# Mutating a helical minibinder against a Boletales Copia-like domain

The surface covered by this binder is mostly helical. It runs from a nonpolar patch of isoleucine, phenylalanine and proline, along a helix rich in charged side chains, to a region of serines, leucines and lysines. It belongs to a retrotransposon Copia-like N-terminal domain-containing protein from Boletales.

Target sequence: MGKYDHICELTGSENYPQWRQKITLALKGEGLWQHCSKGTDISDYEEYAIAKPTISNIFHPTPDKIKEIREWIKDDAKAREIICQKISSIVLSLLDKKKSASEQWEILAGHYA

The starting design was an 87-residue minibinder that laid two helices across this surface.

Starting sequence: SKEVLKFLEELKKDYQELYKRAEKRYENLEKELEKKEKEYENNPDENIKIQIDDLEERLESVEEEMEYYEEQIEEVKKDYKKYEKEL

In silico complex, binder last:
Amino acid sequence: MGKYDHICELTGSENYPQWRQKITLALKGEGLWQHCSKGTDISDYEEYAIAKPTISNIFHPTPDKIKEIREWIKDDAKAREIICQKISSIVLSLLDKKKSASEQWEILAGHYA
Amino acid sequence: SKEVLKFLEELKKDYQELYKRAEKRYENLEKELEKKEKEYENNPDENIKIQIDDLEERLESVEEEMEYYEEQIEEVKKDYKKYEKEL
């Protein structure tokens, strides 16, 4: 039995609010909700939005910035997997798998919120 | 600049790992599809056909994900060669 088998698949607007609530909790449980959140309060570590890191000077990246980029890539991939694991194949066809977890989250919100 | 090349090697490795994880998911879905196609040959039931269509859509989704990681790997390789020449 998979870790998220208790969550029904997103099929459309009718079950989007329930699906969104349960996937938000799943992402929080993995420490990944910040990848989809729009929170702006930096002191709220669970809700403060994490954007894709950028390098202002590609020729001299700091070790901290490198670590931040590498962690973001891995965490984004994991968040995308959690989101896509619990959507129906019809809904899955609406997503661009080359987009970040945040972008896919917003695509679903735009279709079904 | 040598630190940039090391960073690019590490980044390539990260994307290669993600590609391999997606590839494993693709292989698992292929096995499920083969199993369902055999069931359909023995019993052409509409519910089995729906499951086949679902598996095919999920395979396409994982393939697109694999293409994304392959594209990122190729971009890193291009950047690596560019900065290596500038040394």

Nothing here was measured: the structures are predictions, and every outcome was inferred from them. Each mutant was made from the baseline, meaning the best design up to that point, and compared with it. Mutations always refer to the binder.

1. S61E scored far below the starting design. In the binder's second helix, the small serine had rested against target L92. Glutamate kept that contact and added a salt bridge to target K97. The new charge pair looks favorable, so the loss may reflect the cost of fitting a larger, charged group into a close-packed spot.

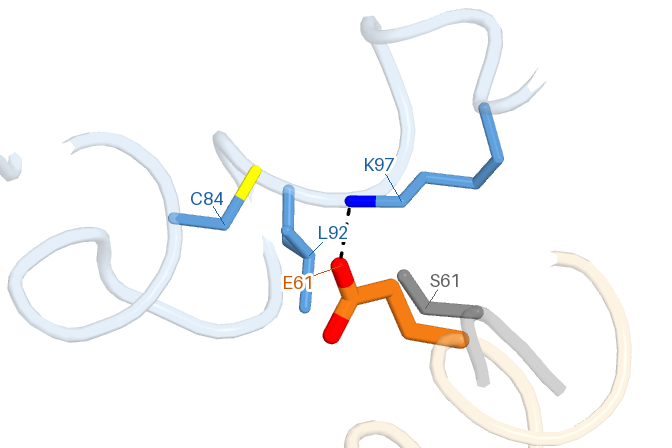
S61E beside target C84, L92 and K97, with the old side chain in gray, the new one in orange and target residues in blue. Here and below, any dashes link polar atoms that lie close in one sampled model; some don't hold up in repeat predictions, and the text doesn't count them.

2. Y83F ranked about level with the baseline and was not kept. Near the end of the second helix, tyrosine had lain against target F59, and phenylalanine touched both F59 and I58. The shared aromatic ring probably did the work, with little help from the hydroxyl.

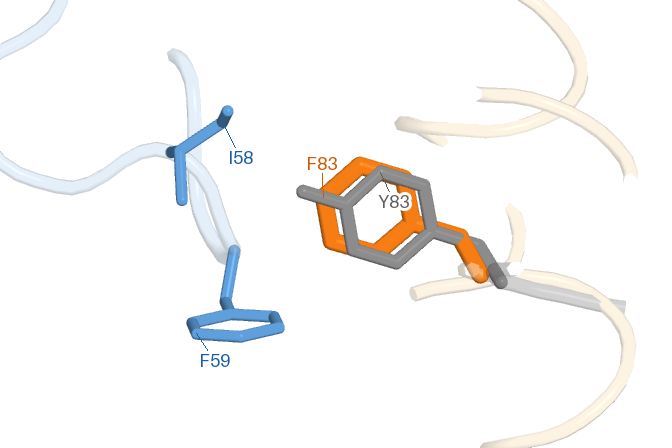
Y83F with target I58 and F59.

3. Y15R was predicted to diminish binding sharply. The tyrosine, in the first helix, had covered target I73. The mutant could not be placed reliably on the target, so its contacts are unknown, but a charged arginine is plausibly a poor substitute for a ring against isoleucine.

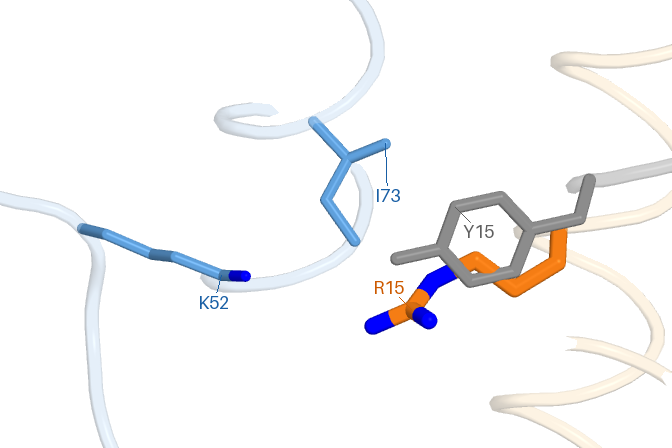
Y15R with target K52 and I73.

4. E10R+E64D+E65L came out far behind in the prediction. At binder position 10, a salt bridge with target R70 gave way to two neighboring positive charges. The shorter D64 still touched target K97 but lost the hydrogen bond to its backbone and the contact with K98, while L65 leaned on K97. Binder R25 also lost its salt bridge to target E81. Repulsion may have contributed, though no single mutation can be blamed.

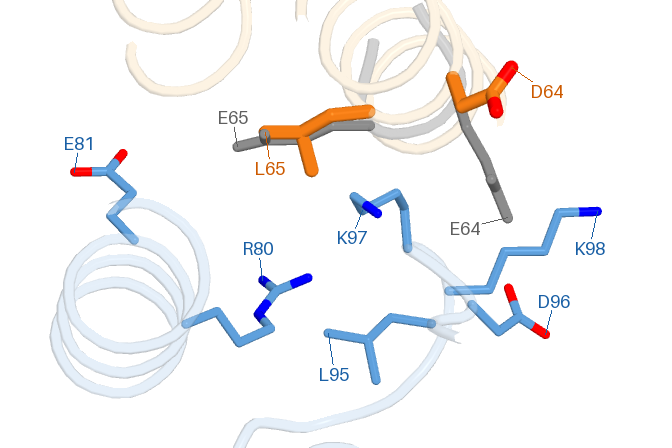
E64D and E65L among target R80, E81, L95, D96, K97 and K98.

5. E10L outperformed the starting design in silico and became the baseline. The first-helix glutamate had formed a salt bridge with target R70, and leucine gave that up while staying against the same residue. Arginine has a nonpolar stem beneath its charged tip, and covering it may be worth more than an exposed charge pair. Leucine also avoids the like charge that arginine brought here.

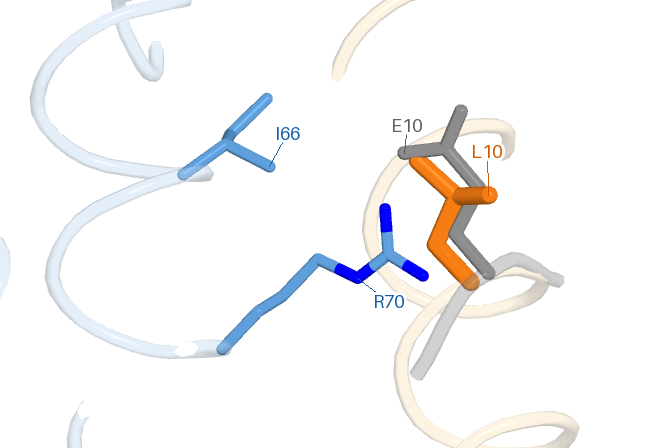
E10L near target I66 and R70.

6. D54A+E57L+E65I was predicted to boost binding, and all three second-helix mutations joined E10L in the baseline. A54 hydrogen-bonded to target S89 through its backbone, so that link survived without the aspartate. L57 extended its position's reach from target S89 to I90 and S93. I65 removed a negative charge near target E81 and settled against K97. Binder R58 also gained hydrogen bonds to target S89 and the C84 backbone. Trading acids for nonpolar groups seems to have improved the fit, but the credit belongs to the set.

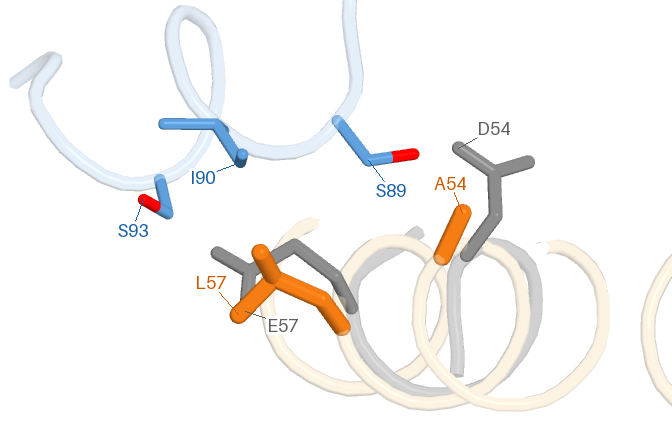
E57L and D54A with target S89, I90 and S93.

7. E3Q left the prediction essentially unchanged, and the baseline stood. Glutamate near the binder's N-terminus had rested on target P61, whereas glutamine only grazed it. This peripheral contact apparently counted for little.

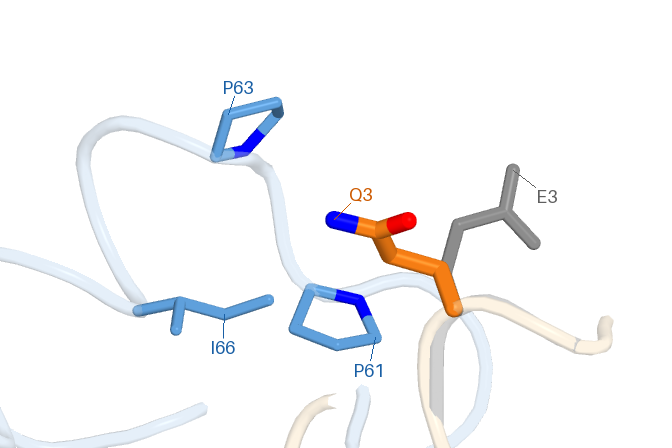
E3Q near target P61, P63 and I66.

8. S1M+S61D+Y68E ranked far lower than the baseline. M1 lay against target F59 instead of hydrogen-bonding to its backbone. D61 turned a hydrogen bond with target K97 into a salt bridge, and E68 stayed near target K98 but lost the tyrosine's contact with R80. The effects cannot be separated, although the result agrees with S61E in suggesting that an acid suits position 61 poorly.

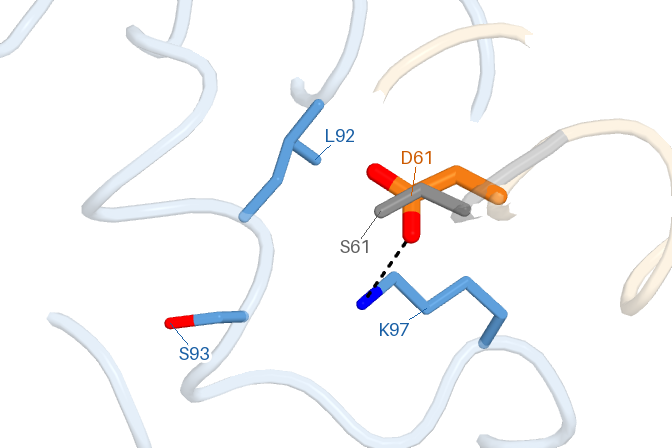
S61D with target L92, S93 and K97.

9. E64M underperformed badly in silico. The second-helix glutamate had made a salt bridge with target K97. Methionine touched target C84, L92 and K97 but could not pair with the charge. Meanwhile binder A54 and R58 lost their hydrogen bonds to target S89 and C84, respectively, and binder L57 left target I90. The glutamate may have helped hold this helix in register.

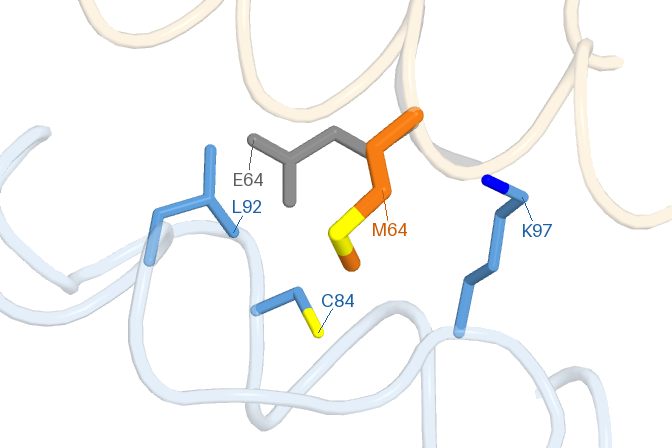
E64M with target C84, L92 and K97, the old binder overlaid on the new pose.

10. With E86L, the design scored about the same as the baseline, so the mutation was dropped. Glutamate near the binder's C-terminus had scarcely reached target F59, and leucine made fuller contact. Extra nonpolar contact at this end of the helix brought no evident gain.

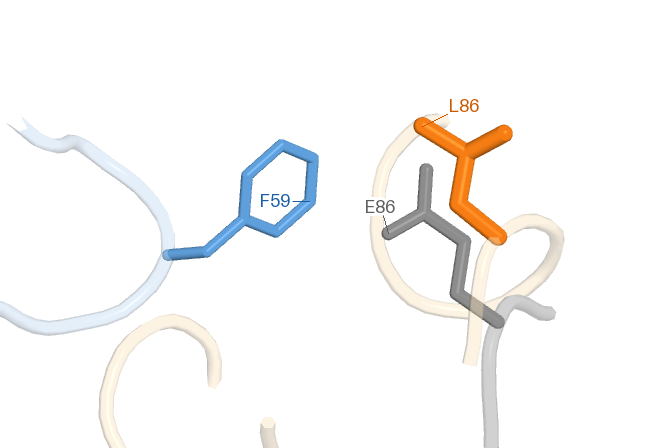
E86L beside target F59.

11. R58Y+S61G+I65T fell far behind in the prediction. Binder R58 had hydrogen-bonded to target S89 and the backbones of C84 and I87, while binder S61 and I65 had both contacted target K97. No dependable arrangement emerged for the mutant complex. On general grounds, tyrosine cannot reproduce arginine's spread of hydrogen bonds, glycine weakens helices and threonine offers less nonpolar surface than isoleucine. Any of these could have mattered.

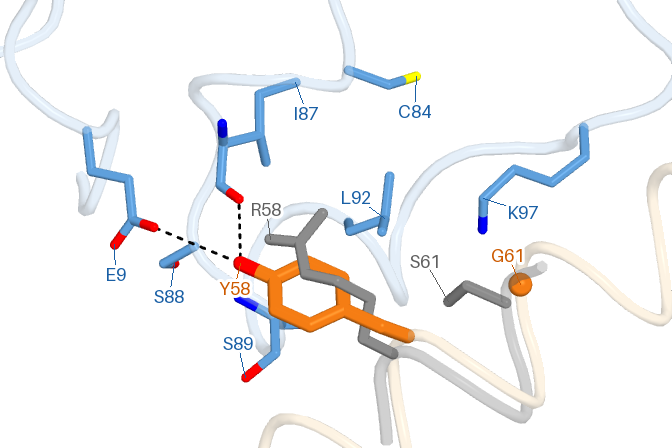
R58Y and S61G with target E9, C84, I87, S88, S89, L92 and K97.

12. L57F+R58L+E71D scored far below the baseline. The original residues had supplied a nonpolar contact with target I90, the hydrogen bonds around target S89 and a salt bridge to target K98, respectively. The mutant's placement was too uncertain to show what replaced them. Leucine's side chain cannot donate hydrogen bonds, which makes R58L a reasonable but unproven suspect.

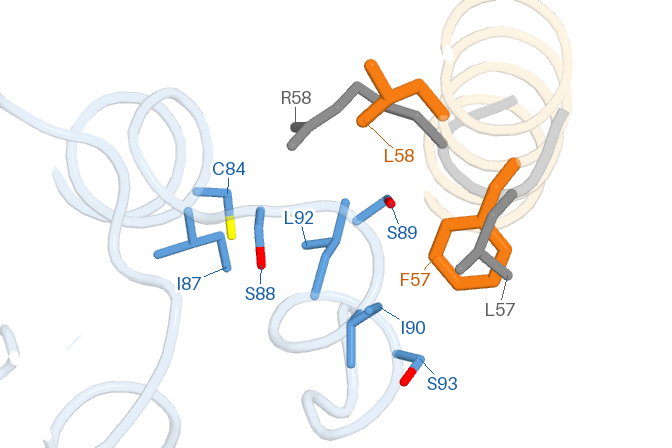
R58L and L57F with target C84, I87, S88, S89, I90, L92 and S93.

13. Q51E made no appreciable difference to the ranking and was not carried forward. Neither residue at this second-helix position held a consistent contact with the target, which probably explains why the added charge was tolerated.

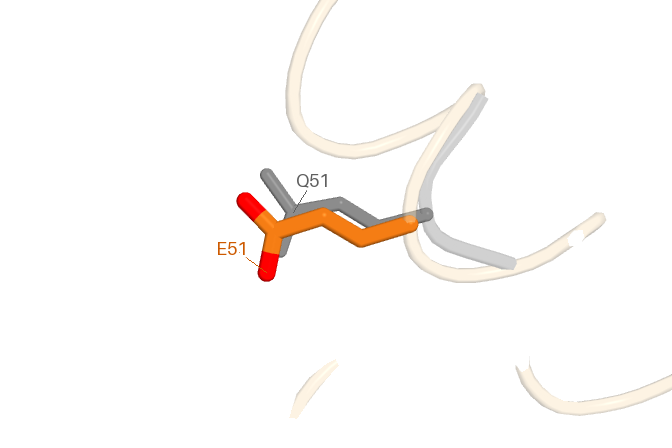
Q51E, with no target residue near enough to be drawn.

14. I65D ranked lower than the baseline. Aspartate kept the isoleucine's contact with target K97 and added a salt bridge. However, binder A54 and R58 lost their hydrogen bonds to target S89, and binder L57 slipped off target I90. The new charge pair seems to have come at the expense of the fit farther along the helix.

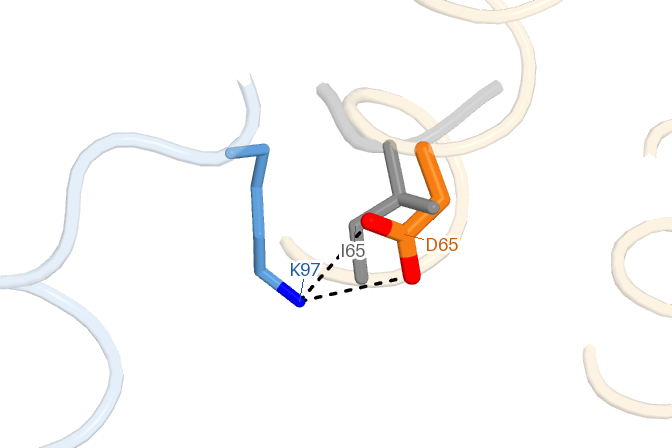
I65D beside target K97.

15. S1T+E3R+Y15V was predicted to diminish binding greatly. T1 lost the hydrogen bond to the backbone of target F59, R3 hardly met target P61, and V15 only brushed target I73. The binder shifted, separating its L18 from target A77 and its R21 from target E81. Together with Y15R, this suggests a need for a large ring at position 15, though the other mutations may share the blame.

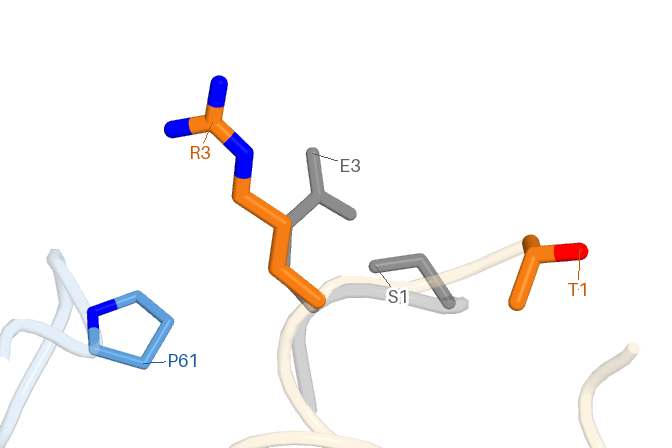
E3R and S1T near target P61, the old binder overlaid on the new pose.

16. V4A+R58E+E71Q underperformed by a wide margin in silico. A4 still touched target F59, but E58 made none of the arginine's hydrogen bonds, and Q71 lost the salt bridge to target K98. Backbone carbonyls need a hydrogen-bond donor, which glutamate lacks, so the charge reversal is a likely contributor, although it was not tested alone.

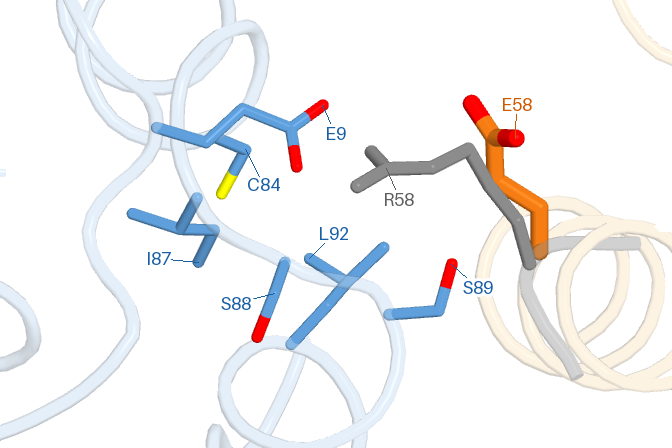
R58E with target E9, C84, I87, S88, S89 and L92.

17. R25E+L57N+R58S came out far behind the baseline in the prediction. E25 could no longer pair with target E81. N57 left target I90 and S93 and hydrogen-bonded to E9 and S89, while S58 bonded to the backbone of target Q85 in place of the arginine's partners. The binder moved, and its S61 lost hold of target L92 and K97. The new polar contacts apparently did not make up for those they displaced.

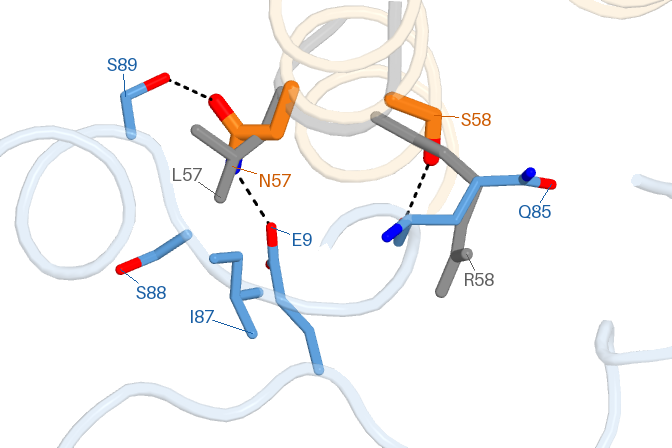
L57N and R58S with target E9, Q85, I87, S88 and S89, the old binder overlaid on the new pose.

18. F7L+K35E+Y68N scored below the baseline. Binder F7 had nestled among target I55, I66 and I69, whereas leucine met P63, I66 and K67. N68 kept contact with target K98 but not R80, and binder position 35 had no lasting contact before or after. Hydrogen bonds from binder A54 and R58 to target S89 also disappeared. Losing either aromatic ring could account for the decline.

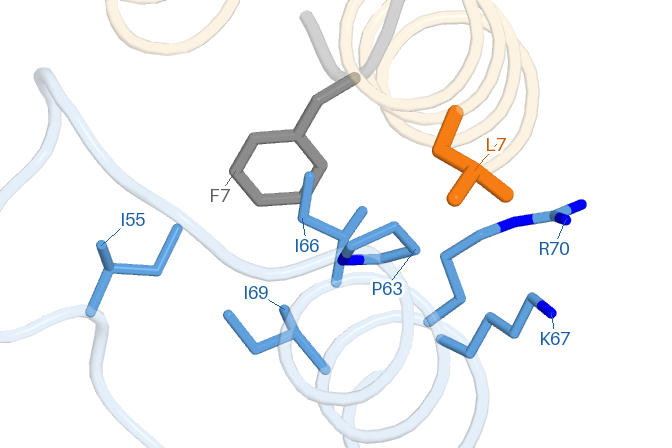
F7L with target I55, P63, I66, K67, I69 and R70.

The best design overall was mutant 6, carrying E10L+D54A+E57L+E65I. It ranked far higher than the starting design, and its interface was predicted with confidence.

Final sequence: SKEVLKFLELLKKDYQELYKRAEKRYENLEKELEKKEKEYENNPDENIKIQIDALELRLESVEEIMEYYEEQIEEVKKDYKKYEKEL

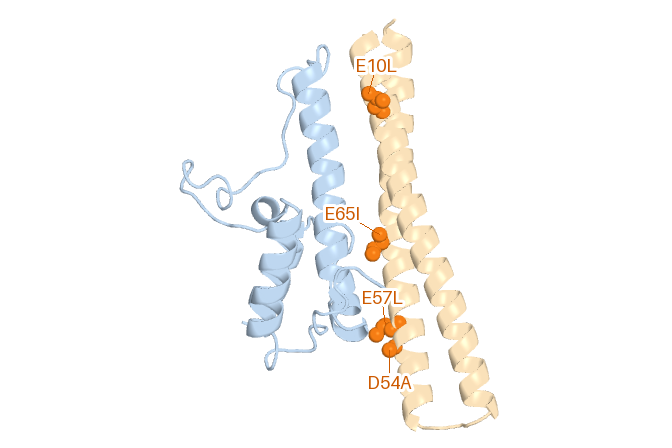
The final complex, with the target in pale blue, the binder in pale orange and side chains that differ from the start as orange spheres.

On the binder's first helix, the predictions favor leucine at position 10 against target R70 and tyrosine at 15 over target I73, both supported by single mutations. Less direct evidence supports keeping the aromatic F7 among the target's isoleucines and the positive R21 and R25 opposite target E81.

On the second helix, they favor arginine at 58, donating hydrogen bonds around target C84, I87 and S89. Every mutant that replaced it ranked far lower, though each carried other mutations too. Around it, the preferred combination is a small residue at 54 and aliphatic side chains at 57 and 65, with serine at 61 and glutamate at 64 engaging target K97. Binder Y68 and E71 complete the modelled interface at target R80 and K98.

The predictions argue against acids at binder positions 61 and 65, even when they form a salt bridge with target K97, and against removing the acid at 64 or the rings at 7, 15 and 68. The single mutations tried at 3, 51, 83 and 86 made little difference. Overall, they favor added nonpolar contact where it leaves the hydrogen bonds around target S89 intact.